The target is YgiN, a quinol monooxygenase from Granulicella. Its site is a mostly helical surface with a nonpolar middle, charged edges and a short loop at one side.

The target sequence is: MAFFGGGEKVQVVAEIHARTGCKEAVRAMLTALVVPSRKENGCKQYHLHEDTKNPGSFDTCEEWASEALLEEHLGRAKQTLEQAEPLLDGDLKLVVLKLLV

The binder, an 83-residue helical minibinder, starts as: SSGLSPEERRARAEAAARQLIRIAEEGARAMLEEDGEFEDAERAMEQSIDAVPELGLSEEAERRALEELRESLREIEELRRRR

Folding the sequences together gives this model.
């Protein structure tokens, strides 16, 4: 809860791709991160999706109260993904968005 | 053209396993604190258990990882039975 107005809300889409043969491990890790991420300060939405035509390709759709609070989350998330790098195909791709409607 | 040595591959697999276990246990704990979502916590733990064979661990390391995750799953199941 913020007693001052927060910064401008930000929306995030992140793409994470499991390496061949690793989709179950990546799905399990990303799934287990959802609730802890939702409990972080500033998280307003956090949803995990898997591409129905490309199993092992995942997207998150997130909303954070400010860019600063998103950056706090990303610091932790990057550390986690670095430890999981052997399971991943490529780097995390992330787009920061502003809601228009 | 990348050639990780067998030792390097094993070290990376063990590091990934530690992260998988840590994240699974933290996630399950958070789910239980959120109105006791036992089914979600059990499913998350089961998903992690099922994923362990992908990690490329030695037989001994794999048994230890599975034992830890299965112990955590049993603890969640016991909490569900008591509520």

The binder's first helix lies across target residues including M29, V35, K39 and Q83, while its second meets the stretch from C22 to A28. All structures and changes in binding here are computed, and none is checked by experiment. Each step mutates the baseline, the best binder so far.

What happens with E to R at position 26 and A to E at position 51? The modelled interface deteriorates sharply, and the binder cannot be placed reliably. Binder E26 only grazes target P36, but A51 sits against target E24 and A25. A glutamate there may be crowded and repelled by E24, though the two mutations are not tested separately.

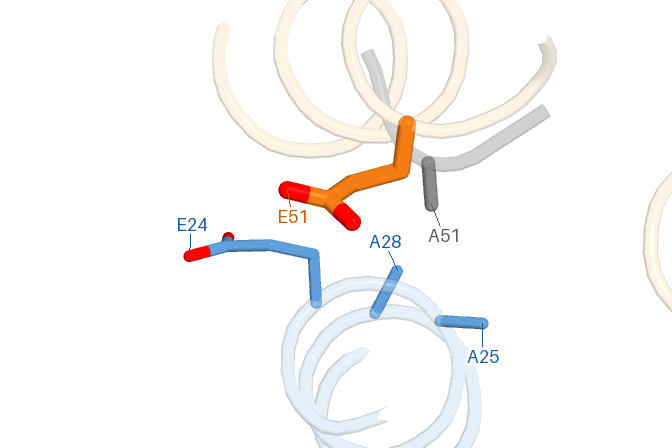
A to E at position 51 is overlaid on the earlier pose near target E24, A25 and A28, with the old side chain gray, the new one orange and target residues blue. Throughout, dashed lines are the polar contacts of just the one model drawn; the text follows the consensus of the predictions, so the two can differ.

How does M to W at position 31 fare? It is predicted to weaken binding greatly. The methionine rests on target V35, whereas the variant has no dependable pose. A rigid double ring probably cannot fit where the flexible chain does.

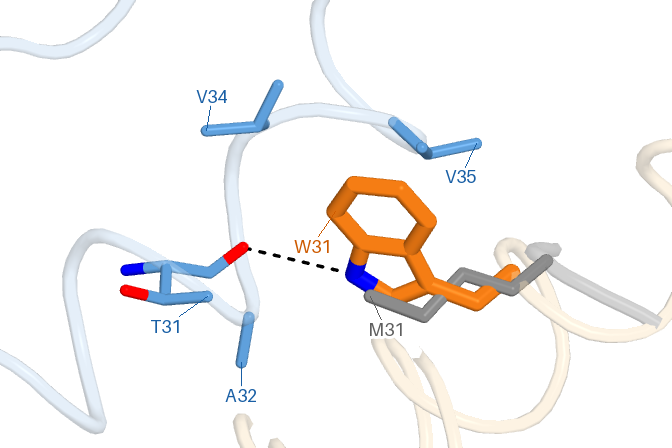
M to W at position 31 is shown beside target T31, A32, V34 and V35.

What about E to K at position 33 with E to D at position 34? The prediction hardly moves, and the baseline stays. Binder position 33 loses its salt bridge to target K39, while binder R22 gains a hydrogen bond to target Q83. The bridge may be dispensable here, or its loss may be offset.

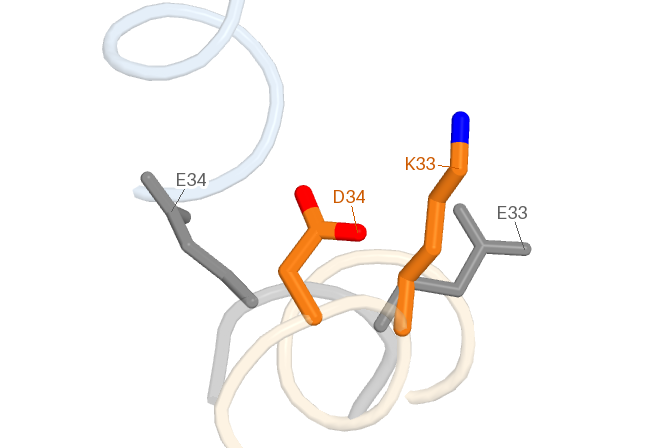
E to K at position 33 and E to D at position 34 appear with the old binder overlaid on the new pose.

What does Q to L at position 19 do? The modelled interface improves, and this becomes the baseline. The glutamine lies against target Q83 alone, while leucine also reaches M29 and A84, suggesting that this patch suits a nonpolar side chain. Nearby, binder R22 gains a hydrogen bond to target Q83, and binder I23 loses contact with target T80.

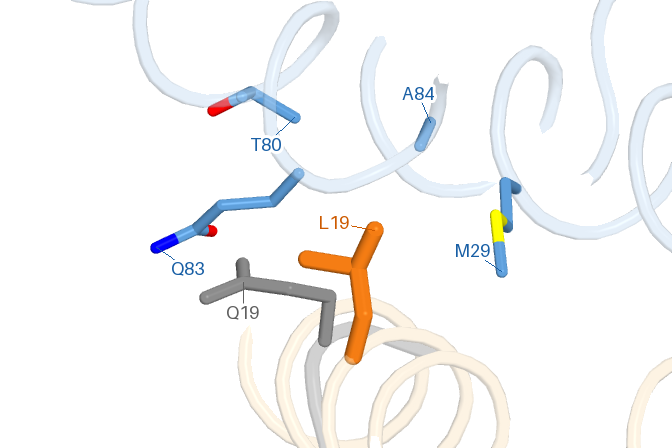
Q to L at position 19 is shown among target M29, T80, Q83 and A84.

What follows from R to I at position 12, E to D at position 34 and S to L at position 48? The variant comes out far behind in the prediction, with no reliable placement. In the baseline, binder R12 leans on target P86, close to the like charge of target R19, and the other two residues only brush the target. The contacts do not reveal which mutation is responsible.

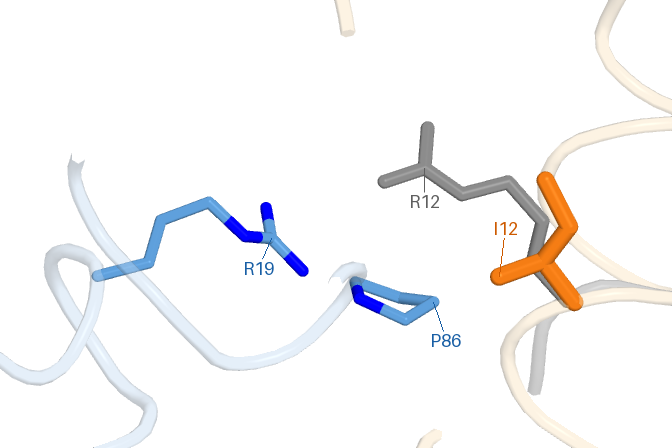
R to I at position 12 is shown near target R19 and P86.

How does the binder take A to L at position 16, G to S at position 27 and E to K at position 54? Predicted binding weakens severely, and no trustworthy pose emerges. Binder A16 meets target L87 and binder G27 skims target A32 and P36, so larger residues may crowd them. Binder E54 hydrogen-bonds to the backbone of target K23, E24 and A25. A carboxylate suits the exposed amides at the start of a helix, and lysine probably cannot replace it.

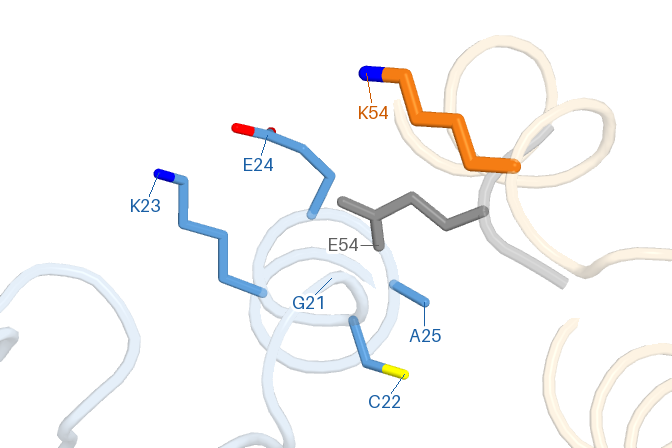
E to K at position 54 is overlaid on the earlier pose beside target G21 through A25.

What comes of R to V at position 12, L to W at position 20 and A to E at position 30? The modelled interface deteriorates badly, leaving the pose uncertain. The original residues touch target P86, M29, and the V35 and P36 pair, respectively. Tryptophan may be too bulky, or glutamate ill suited to a nonpolar contact, but neither is isolated.

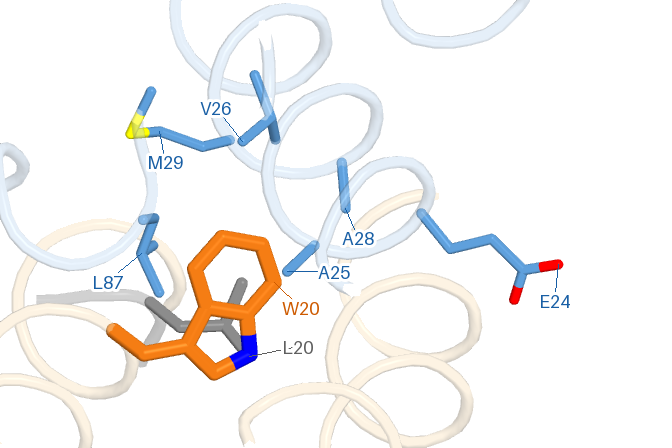
L to W at position 20 is shown with target residues including A25, A28, M29 and L87.

And L to M at position 20 with A to V at position 51? The pair falls far behind in the prediction and has no convincing pose. Binder L20 normally meets target M29, and binder A51 lies against target E24 and A25. Branched valine may need more room than that spot offers, although the methionine could also contribute.

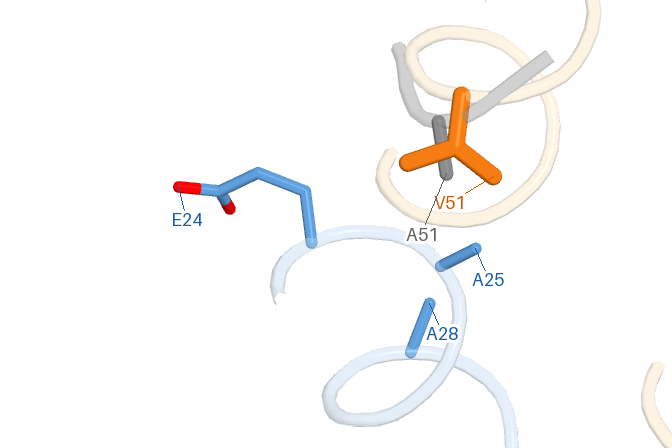
A to V at position 51 is shown facing target E24, A25 and A28.

What is the effect of E to H at position 54? It is predicted to weaken binding greatly. Histidine still touches target E24 but loses the hydrogen bonds to the backbone of K23, E24 and A25, along with the contacts to G21 and C22. Since this mutation stands alone, it points to that backbone grip as an anchor.

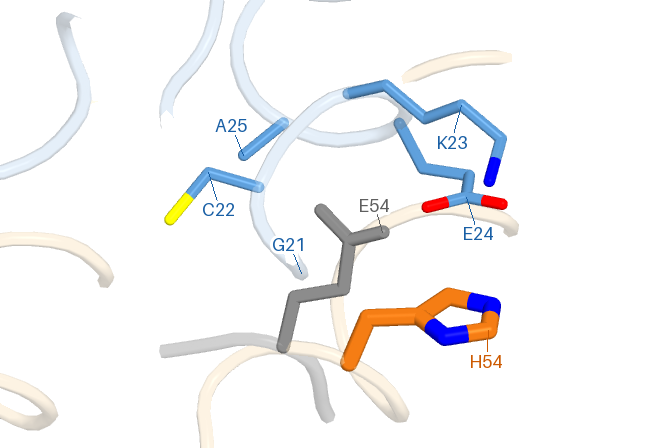
E to H at position 54 is shown beside target G21 through A25.

Where do E to D at position 34 and S to A at position 48 lead? They come out ahead in the prediction, and both enter the baseline. Binder D34 forms a salt bridge with target K39, which the glutamate scarcely reaches, while binder position 48 stays in faint contact with target A28. The bridge is a plausible cause, but alanine may also steady the binder's helix.

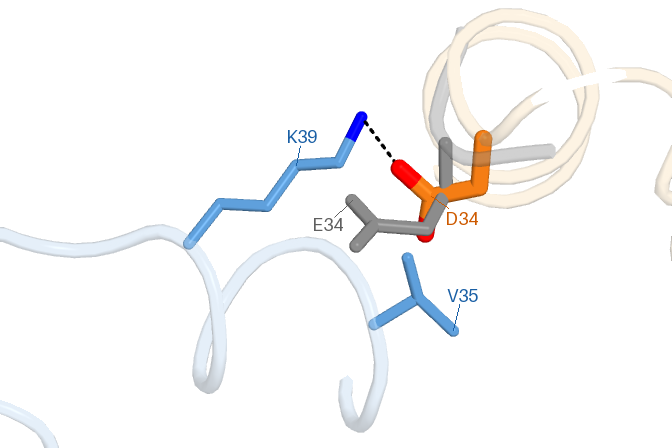
E to D at position 34 is shown near target V35 and K39.

What does I to V at position 21 change? Predicted binding stays about level, so isoleucine is kept. Neither side chain makes lasting contact with the target, which probably explains the result.

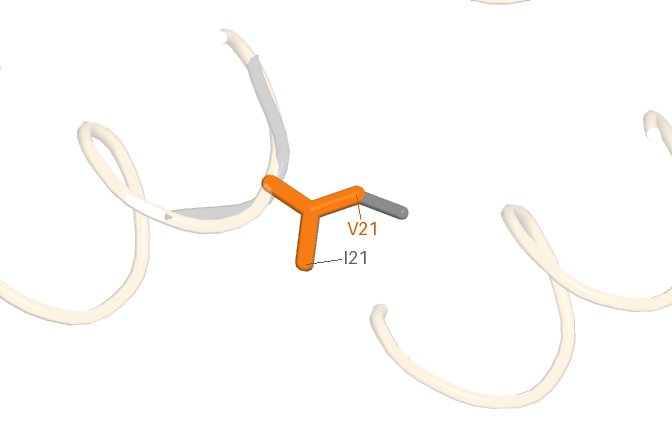
I to V at position 21 is shown with no target residue close enough to draw.

How about A to N at position 13, L to F at position 20 and L to K at position 66? Together they are predicted to strengthen binding, and all are carried forward. Phenylalanine keeps leucine's contact with target M29 and adds A25 and A28, whose small side chains plausibly leave room for a flat ring. Binder N13 only grazes target P86, and binder K66 has no steady partner on the target. F20 is thus the likeliest contributor, though it is not tested alone and neighboring contacts also rearrange.

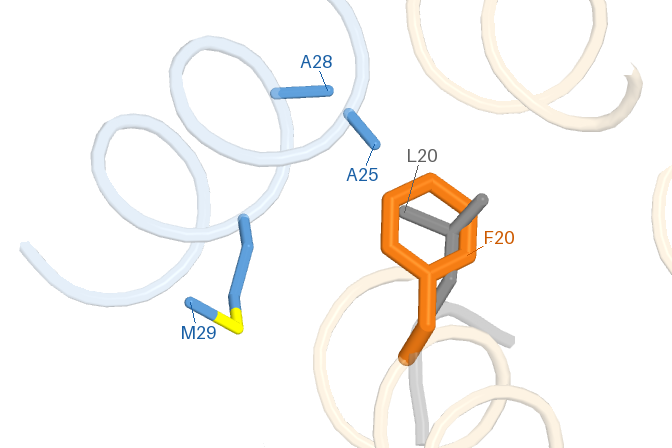
L to F at position 20 is shown against target A25, A28 and M29.

What happens with R to N at position 12, L to H at position 19 and F to V at position 20? The modelled interface deteriorates sharply. Binder position 12 loses a salt bridge to target E85, and valine reaches target M29 but no longer A25 or A28. Histidine adds hydrogen bonds to target T80 and Q83, yet these apparently do not make up for the losses.

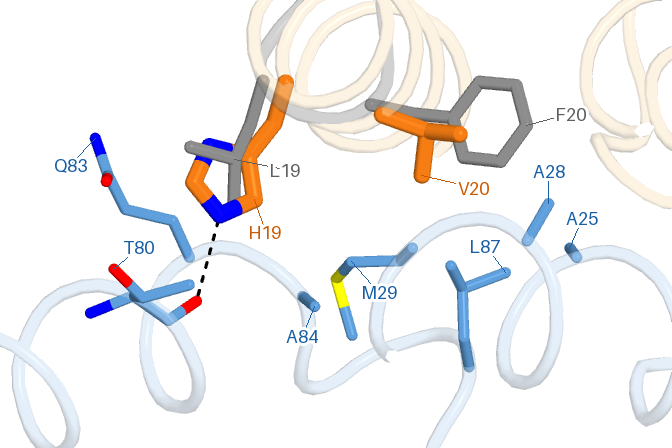
L to H at position 19 and F to V at position 20 appear with target residues including A25, M29, T80 and Q83.

What results from F to V at position 20, I to W at position 23 and E to Q at position 33? This step comes out far behind in the prediction, and the pose shifts. Valine merely brushes target A25, tryptophan trades target A32 and L33 for T80, and glutamine gives up the salt bridge to target K39. Binder R12 also loses its bridge to target E85. Reshaping the nonpolar center may unseat the whole helix.

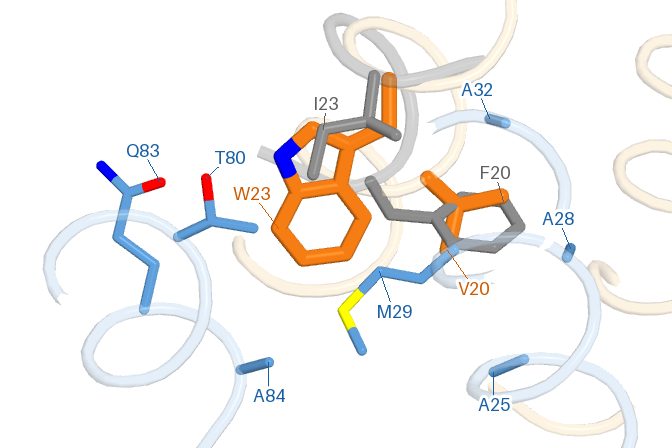
I to W at position 23 and F to V at position 20 appear with target residues including A25, M29, A32 and T80.

How does E to D at position 54 turn out? The modelled interface is about as good as before, and the baseline keeps glutamate. Aspartate preserves the hydrogen bonds to the backbone of target K23, E24 and A25. Set beside the histidine result, this suggests that the carboxylate matters more than chain length.

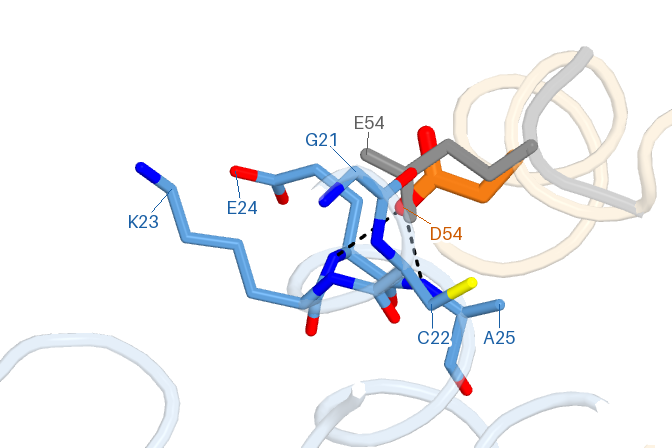
E to D at position 54 is shown beside target G21 through A25.

What about R to Y at position 12, A to L at position 30 and A to V at position 51? Predicted binding weakens greatly, with no reliable pose. Tyrosine lacks the charge that pairs with target E85. Binder A30 nestles against target V35 and P36, as A51 does against target E24 and A25, so enlarging either could push the proteins apart.

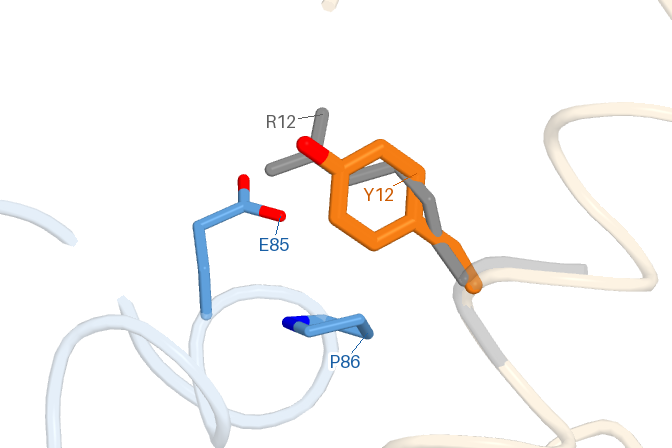
R to Y at position 12 is overlaid on the earlier pose near target E85 and P86.

The best design overall carries N13, L19, F20, D34, A48 and K66. It comes out far ahead of the start in the prediction, with a confidently modelled interface.

Its sequence is: SSGLSPEERRARNEAAARLFIRIAEEGARAMLEDDGEFEDAERAMEQAIDAVPELGLSEEAERRAKEELRESLREIEELRRRR

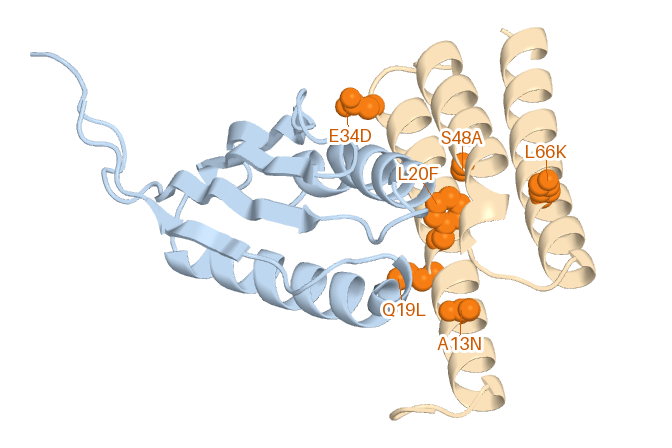
The final complex shows the target in pale blue and the binder in pale orange, with side chains that differ from the start as orange spheres.

The predictions favor a closely fitted nonpolar center: binder L19 on target T80, Q83 and A84, binder F20 on target A25, A28 and M29, and binder I23 on target M29, A32 and L33. They also favor a carboxylate, E or D, at binder position 54 to hold the target backbone from K23 to A25, and methionine over tryptophan at position 31. At the edges, binder R12 pairs with target E85, and binder E33 and D34 meet target K39, although the E33 bridge appears expendable.

The clearest things to avoid are losing the acid at binder position 54 and placing tryptophan at 31. Variants that enlarge binder A16, G27, A30 or A51, replace R12, or put valine at 20 or tryptophan at 20 or 23 also fare poorly in the predictions, but that evidence comes only from combined mutations.